The target is a heat-inducible protein from Fusobacterium.

Target sequence: MKKIILSITILISLIGCTNLEKKEESLPQTINSVVELINVEYNLVNIFPDQGLTLGFDENGRIFGYSGLNRFFGRAEIINGSIKIVSLSSTRMGGSREDLIREDQYLTLLKSMTKIQKENENLVLSNEKEEQLIFSVK

Starting nanobody, numbered sequentially along the chain: QVQLVESGGGLVQAGGSLRLSCAASGITFSKSIMAWYRQDPGKQRALVARIFTKGSTTYDDSVKGRFTISRDNAKNTVHLQMNSLKPEDTAVYYCNANPTRSVIPYWGQGTQVTVSS

Modelled complex:
Amino acid sequence: MKKIILSITILISLIGCTNLEKKEESLPQTINSVVELINVEYNLVNIFPDQGLTLGFDENGRIFGYSGLNRFFGRAEIINGSIKIVSLSSTRMGGSREDLIREDQYLTLLKSMTKIQKENENLVLSNEKEEQLIFSVK
Amino acid sequence: QVQLVESGGGLVQAGGSLRLSCAASGITFSKSIMAWYRQDPGKQRALVARIFTKGSTTYDDSVKGRFTISRDNAKNTVHLQMNSLKPEDTAVYYCNANPTRSVIPYWGQGTQVTVSS
């Protein structure tokens, strides 16, 4: 038996109730099921942890935060633990070369994220390259 | 080259205890967020416990009060003390590291924990 493949068959554990899997794919998902605190800015804690970088969500899938130089805002779509940043705009403050590079890196990573999950008090975004942004309220 | 080497897994009776250890090399350990994840049969890896660089911790609700994560920055190790083990704790346990300024986390190869009733 292919026991090693058990980790890959998460869908199969849901297939025991086939109607549930179809409903799960077709049902809209509220942001509250993934983002515990709405209208609160989470702090980025794993990369650039002392730079005050943030991310927040409203009830309607709008996103907002601080990029270390500028305020940004946009829209995200969240479905079954998947996220897509569909738009992102920011203010246009100038800064040092280091600040501009860090801002670009953060916003580029943010736009590249494809998964979002709650890990207790942490909000974790990741992509298919296994890059992660870990956020915390405090 | 980063290495995370887990140890301390094995077979234990329900109600028993195990202590997992993860030895890290190739990272600045004191500036790394360390965590234990586990992968249940048929599921994705899930957070068990995380310890931040300043020593604060967070735990999955299913293990609060039974498991304790700790770190020893002098020995570059992170530990998971697992008490009052249940059959539901049966999983492969992975050490995880998020060093400061690294966008990609590092993973160990995992250690099996099996809890028999």

All structures and outcomes described here come from computation, and none has been measured in an experiment.

## Step 1: I33F

If I33F were made in CDR1 of the starting nanobody, would you expect a stronger or weaker binder?

Prediction: Much weaker. I33 rests against V45 and N46 in a target loop, whereas the F33 variant cannot be placed on the target with confidence. The aromatic ring may be too bulky for this spot. The starting design remains the template, meaning the best design so far, on which the next mutation is made.

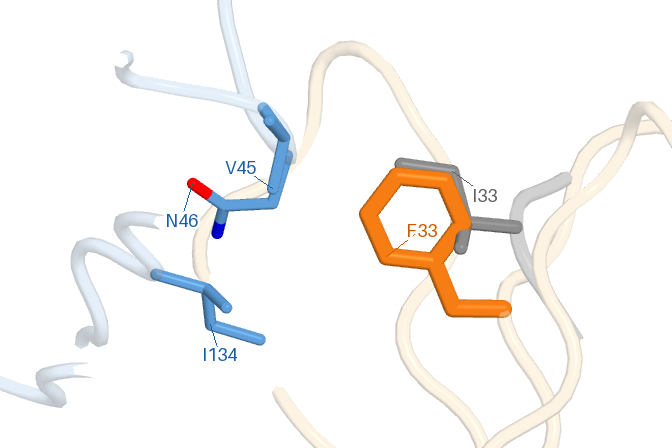
I33F beside target V45, N46 and I134, with the old side chain in gray, the new one in orange and target residues in blue. Each close-up shows one of several predicted models, with close polar atoms joined by dashes; the text follows the consensus of the predictions, so the two can differ.

## Step 2: T58I

Would the T58I variant, altered in CDR2, be predicted to outcompete the template for the target?

Prediction: Plausibly not; they look evenly matched. T58 hydrogen-bonds to the target's loop residues N120 and E121. Isoleucine has no hydroxyl and leans on target N122 instead, which may offset the lost bonds in this design. The mutation is not kept.

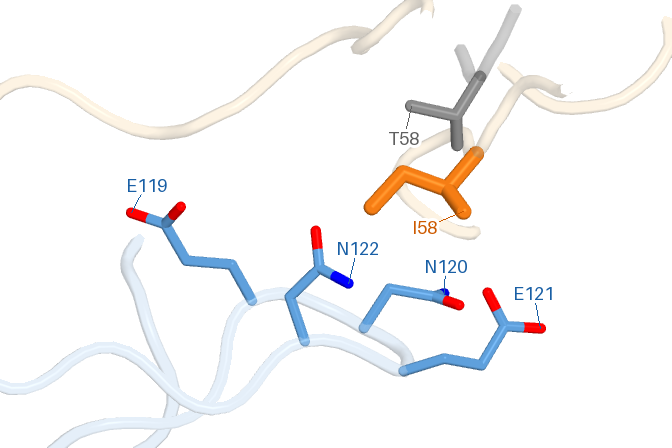
T58I with target E119, N120, E121 and N122.

## Step 3: P99Y

Might the P99Y variant, altered in CDR3, be expected to bind the target more poorly?

Prediction: No; binding should be similar. Proline and tyrosine alike only graze target N46, although the binder's N98 now touches that residue. Position 99 seems to contribute little directly, and the template keeps its proline.

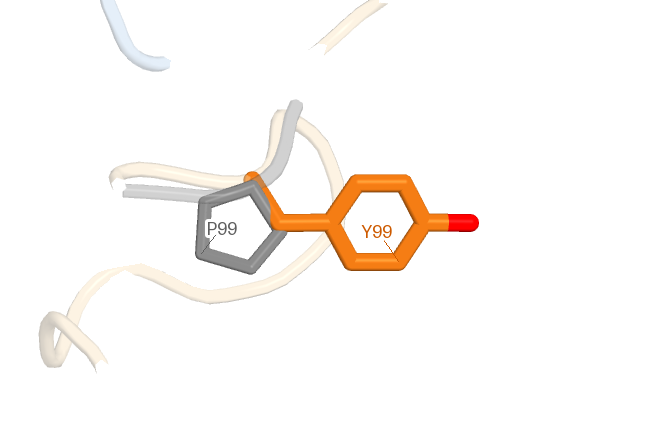
P99Y, with no target residue near enough to be drawn.

## Step 4: R101G

If R101G were made in CDR3, would you expect stronger or weaker binding?

Prediction: Much stronger. R101 only brushes target N46 and I47, but G101 forms a backbone-to-backbone hydrogen bond with N46. The binder's S102 also gains a backbone hydrogen bond to N46, and its V103 settles against target Q132. Meanwhile, binder T58 loses its bond to target N120, and binder I104 leaves target E131.

Glycine has no side chain and allows unusual backbone angles, which probably lets CDR3 lie closer to the target loop. The R101G variant becomes the template.

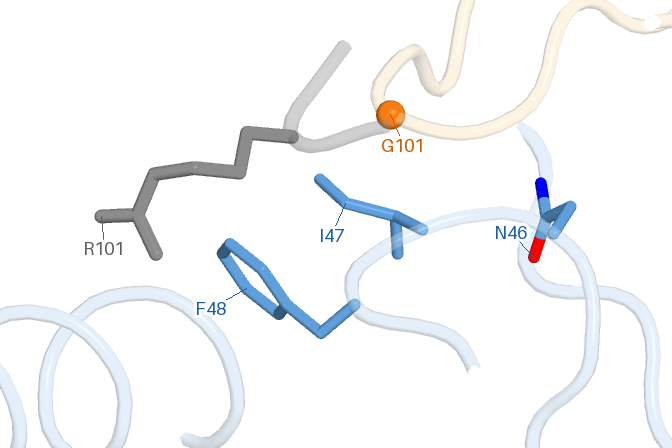
R101G with target N46, I47 and F48.

## Step 5: I33F

With G101 in place, would an I33F variant be predicted to outcompete the template?

Prediction: No, plausibly it would lose by a wide margin. I33 still lies against target V45 and N46, and phenylalanine again leaves the model unsure where the nanobody sits. The change in CDR3 apparently does nothing to accommodate a ring in CDR1, so I33 stays.

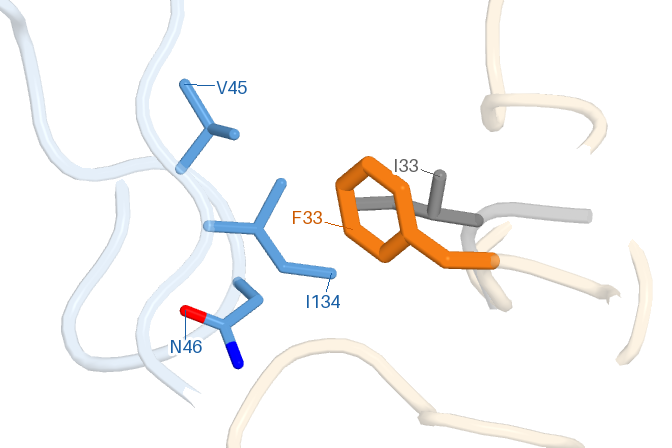
I33F in the G101 template, with target V45, N46 and I134.

## Step 6: T58I

Might T58I, made in the G101 template, be expected to bind more poorly?

Prediction: Yes, poorer binding is expected. I58 trades threonine's hydrogen bond to target E121 for contact with target N122. Over in CDR3, I104 regains target E131, but S102 loses its backbone bond to target N46 and V103 its side-by-side contact with target Q132.

These last two contacts arrived with G101, which may explain why a mutation that was neutral in step 2 now carries a cost. T58 is retained.

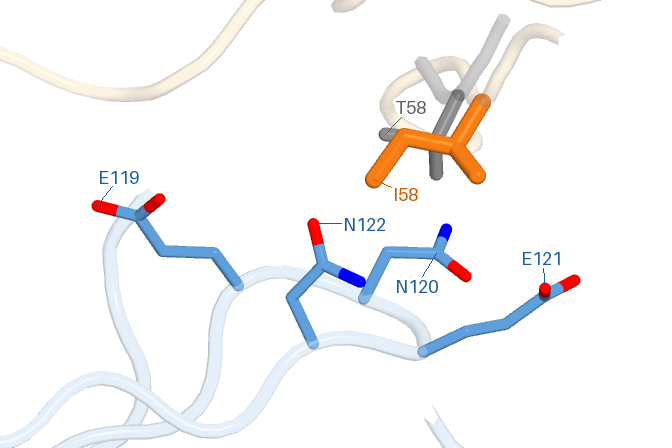
T58I in the G101 template, with target E119, N120, E121 and N122.

## Step 7: T100I

If T100I were made in CDR3, would you call the predicted binder stronger or weaker?

Prediction: Stronger. Both residues sit against target P49, and the only contact change elsewhere is that binder I33 loses target V45, so the contacts alone do not explain the gain. A reasonable inference is that a compact, wholly nonpolar side chain suits the proline ring better than one bearing a hydroxyl. The template now carries both I100 and G101.

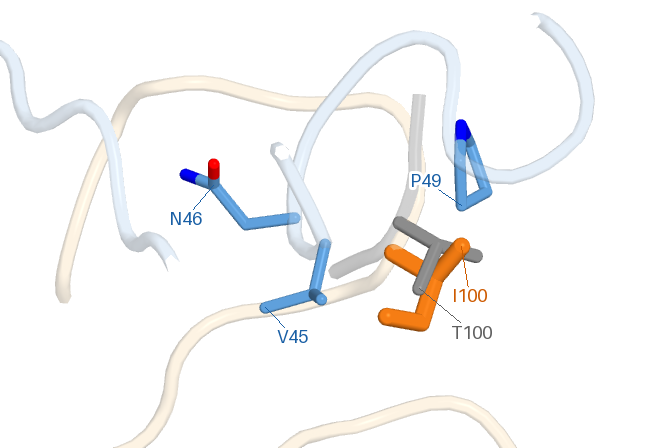
T100I with target V45, N46 and P49.

## Step 8: P105E

Would the P105E variant, altered late in CDR3, be predicted to outcompete the template?

Prediction: No, plausibly it would lose heavily. P105 rests on Q132 in a target strand, and with glutamate there is no reliable placement of the binder. The mutation removes a ring that stiffens CDR3 and brings negative charge near the target's E130 and E131; either could be responsible. Proline stays.

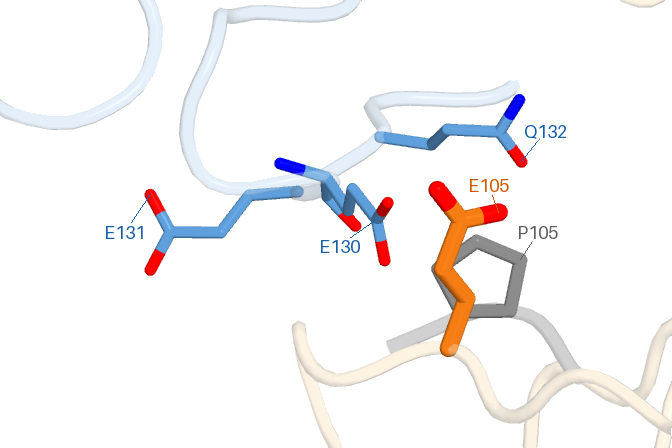
P105E with target E130, E131 and Q132.

## Step 9: T58H

Might the T58H variant be expected to bind the target more poorly?

Prediction: Yes, it should bind less well. In this template T58 simply touches target E121. Histidine keeps that contact and adds a hydrogen bond to target N122, but the binder's framework residue D61 loses its bond to target N120. The larger ring may disturb the fit along this loop, so a new hydrogen bond need not be a net gain. The template is unchanged.

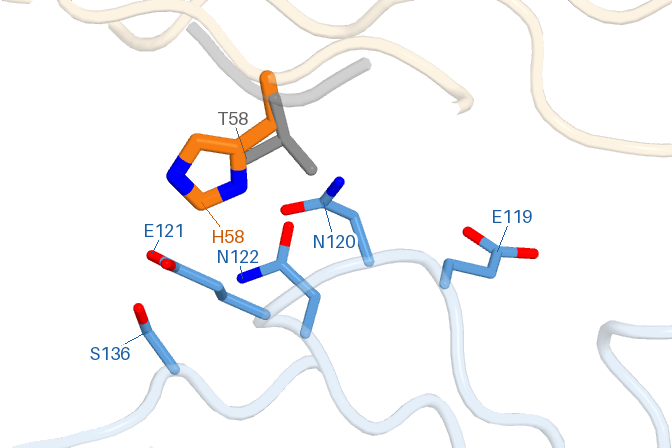
T58H with target E119, N120, E121, N122 and S136.

## Step 10: G101L

If G101L were made, would you expect a stronger or weaker binder?

Prediction: Far weaker. G101 bonds to target N46 through the backbone, and the leucine variant finds no convincing position on the target. Like the original arginine, leucine probably obstructs the close approach that this bond requires. Glycine is kept.

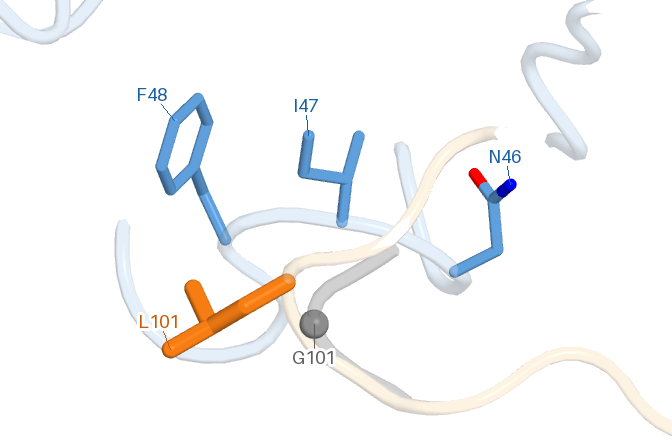
G101L with target N46, I47 and F48.

## Step 11: G101E

Would the G101E variant be predicted to outcompete the template?

Prediction: No, plausibly it would fall far behind. The backbone bond to target N46 disappears, E101 makes no lasting contact, and the nanobody shifts on the target. Binder I104 picks up target E131, while binder D61 loses its bond to target N120.

Positive, nonpolar and negative side chains have all fared much worse than glycine here, which suggests a problem of space or backbone shape more than charge. G101 stays.

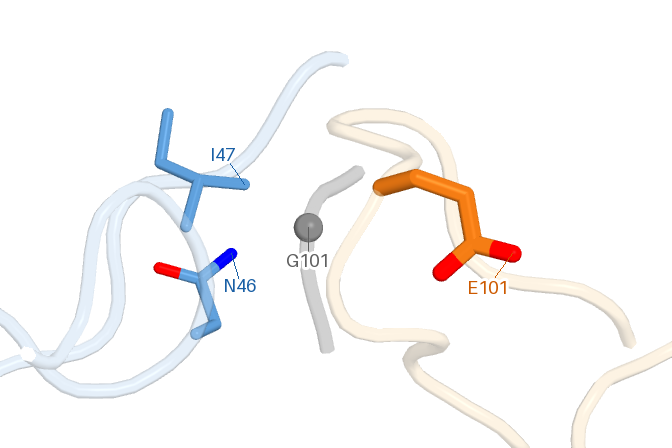
G101E with target N46 and I47.

## Step 12: I100V

Might the I100V variant be expected to bind more poorly?

Prediction: No; binding should be comparable. Valine meets target P49 just as isoleucine does. It is one carbon smaller but still branched and nonpolar, and it has roughly threonine's shape, which supports the idea that removing the hydroxyl mattered in step 7. With no clear gain, the template keeps I100.

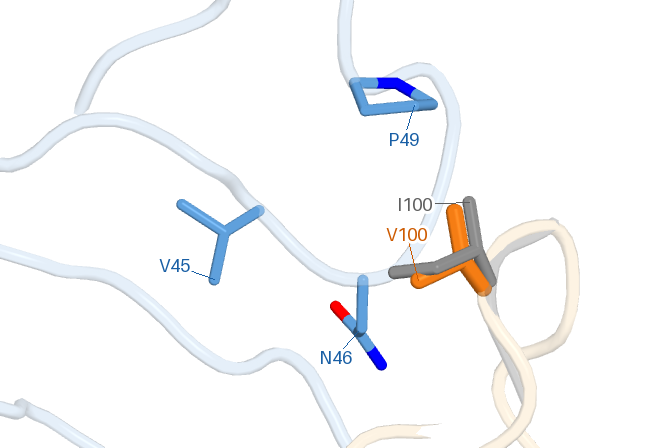
I100V with target V45, N46 and P49.

## Step 13: I33T

If I33T were made, would you call the predicted result a stronger or weaker binder?

Prediction: Much weaker. I33 lies against target N46 in this template, and with threonine the complex can no longer be modelled with confidence. Excess bulk cannot be the cause this time. Threonine is smaller and more polar, and may offer too little nonpolar surface. The mutation is dropped.

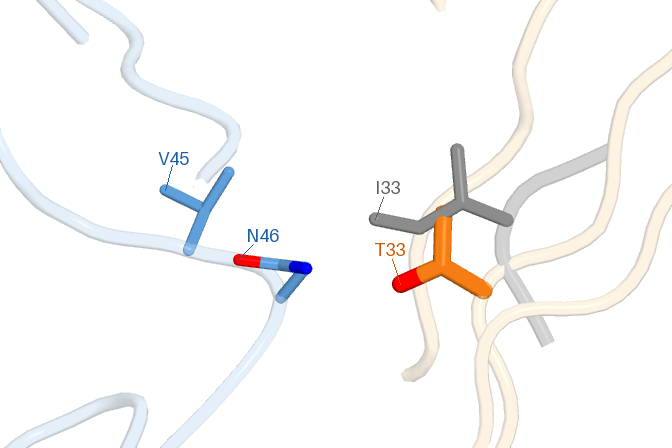
I33T with target V45 and N46.

## Step 14: I100W

Would the I100W variant be predicted to outcompete the template?

Prediction: No, plausibly it would lose by a long way. Whereas I100 fits against target P49, the tryptophan variant has no dependable binding position. Aromatic rings often stack well on proline, but this one is probably too large for a site that accepts valine and isoleucine. I100 remains.

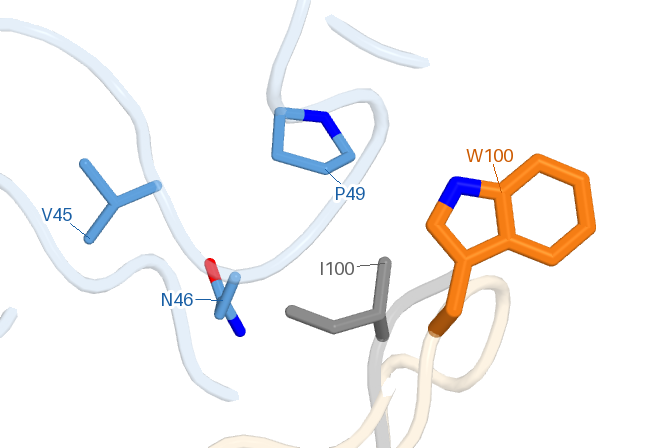
I100W with target V45, N46 and P49.

## Step 15: F52Y

Might the F52Y variant, altered in CDR2, be expected to bind more poorly?

Prediction: Yes, much poorer binding is expected. F52 rests on target N122. Tyrosine keeps that contact, reaches target I134 and hydrogen-bonds to target E119, but the nanobody shifts. Binder I33 moves from target N46 to I134, binder T58 meets target E119, and binder N98 bonds to target Q132. The framework's Y37 loses both its hydrogen bond and its close fit with E119.

The added hydroxyl may compete with Y37 for E119, pulling the interface into a less favorable arrangement. The template keeps F52.

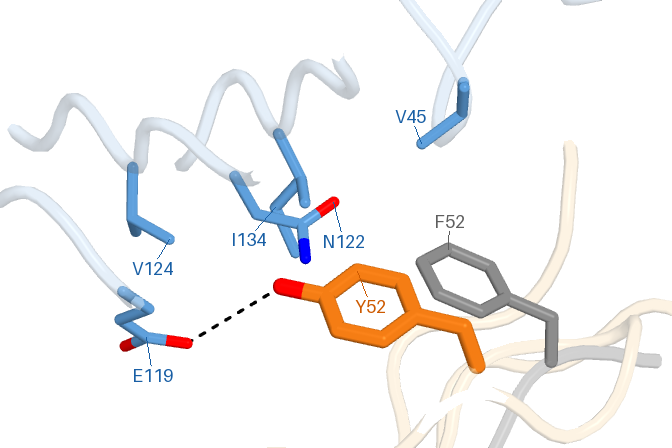
F52Y with target V45, E119, N122, V124 and I134.

## Step 16: R50W

If R50W were made in CDR2, would you expect stronger or weaker binding?

Prediction: Far weaker. R50 forms a salt bridge with target E119 and a hydrogen bond with target N122, and the tryptophan variant's position on the target is uncertain. A rigid, neutral ring cannot supply the charge pairing, and its bulk may add to the damage. R50 stays.

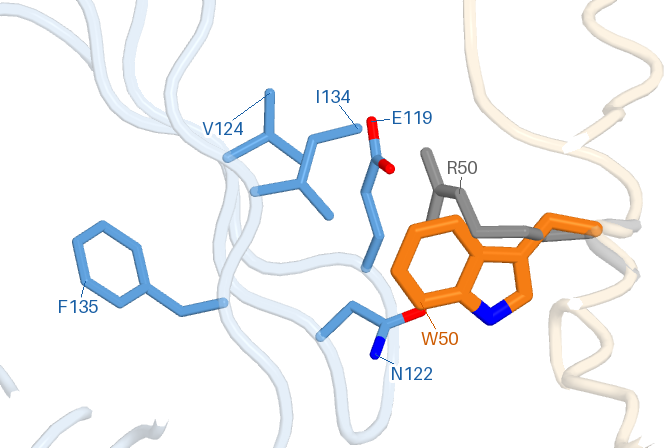
R50W laid onto the template's pose, with target E119, N122, V124, I134 and F135.

## Step 17: I33P

Would the I33P variant be predicted to outcompete the template?

Prediction: No, plausibly it would be far outmatched. I33 touches target N46, while proline yields no trustworthy model of the complex. Proline has a shorter reach and constrains the backbone. Together with phenylalanine and threonine, it suggests that the site depends on isoleucine's particular size and shape. I33 is retained.

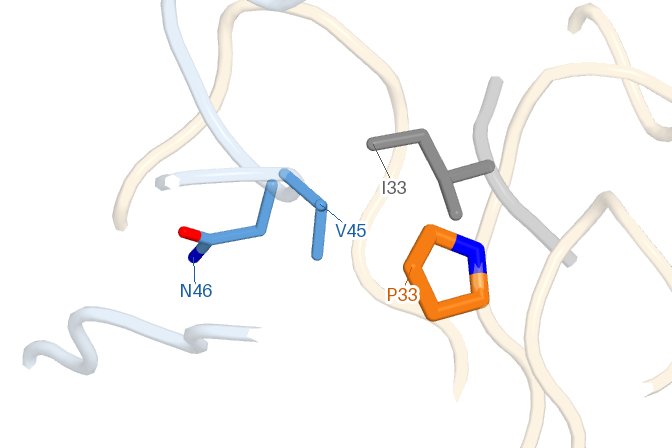
I33P with target V45 and N46.

## Step 18: S102H

Might the S102H variant, altered in CDR3, be expected to bind more poorly?

Prediction: Yes, it should bind far more poorly. S102 makes a backbone hydrogen bond to target N46, whereas H102 only skims target N46 and I47, and the nanobody moves. Binder T58 and I104 gain contact with target N120 and E131, respectively, but binder D61 loses its bond to N120. The ring probably keeps CDR3 from lying close to the target loop. Serine is kept.

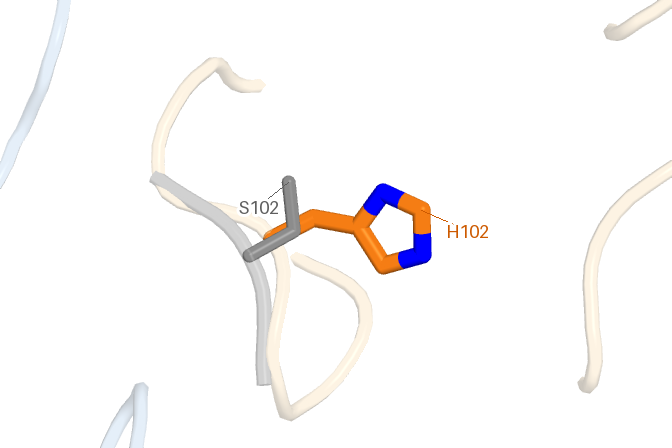
S102H, with the template laid onto the variant's pose and no target residue near enough to be drawn.

## What the predictions favor

The best design carries T100I and R101G. It is predicted to bind much better than the starting nanobody, and its interface is modelled with confidence.

Final sequence: QVQLVESGGGLVQAGGSLRLSCAASGITFSKSIMAWYRQDPGKQRALVARIFTKGSTTYDDSVKGRFTISRDNAKNTVHLQMNSLKPEDTAVYYCNANPIGSVIPYWGQGTQVTVSS

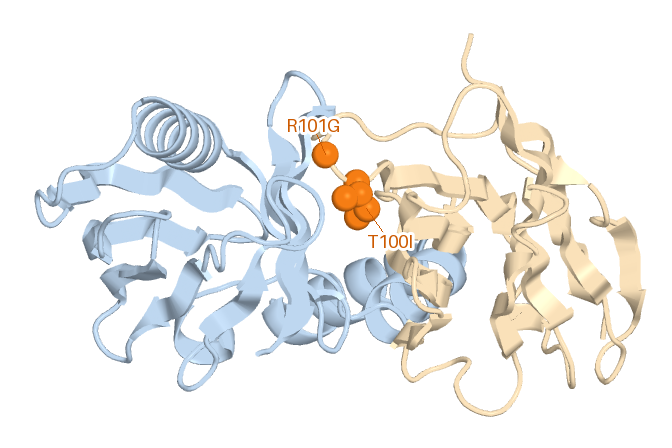
The final complex, with the target in pale blue, the binder in pale orange and the side chains that differ from the start as orange spheres.

Along the target loop from N46 to P49, the predictions favor a close approach by CDR3. That means glycine at binder position 101 and a small residue such as serine at 102, both making backbone hydrogen bonds to N46. Position 100 suits isoleucine or valine against P49, and in CDR1 isoleucine at 33 beats every replacement tried.

Around target E119 to N122, they favor binder R50 for the salt bridge, F52 for a ring without a hydroxyl, and threonine at 58. The binder's Y37 and L47 also meet E119, and its Y59 and D61 bond to N120, although none of these four was mutated.

On the target strand from E131 to I134, they favor keeping binder P105 against Q132. Binder N98 touches I134, while V103 pairs its backbone with Q132 and nestles among target I47, L109 and E131; these two positions are also untested.

The changes to avoid are large rings at binder positions 33, 50, 100 and 102, long side chains at 101, glutamate at 105, and new hydrogen bonds that come at the expense of established contacts.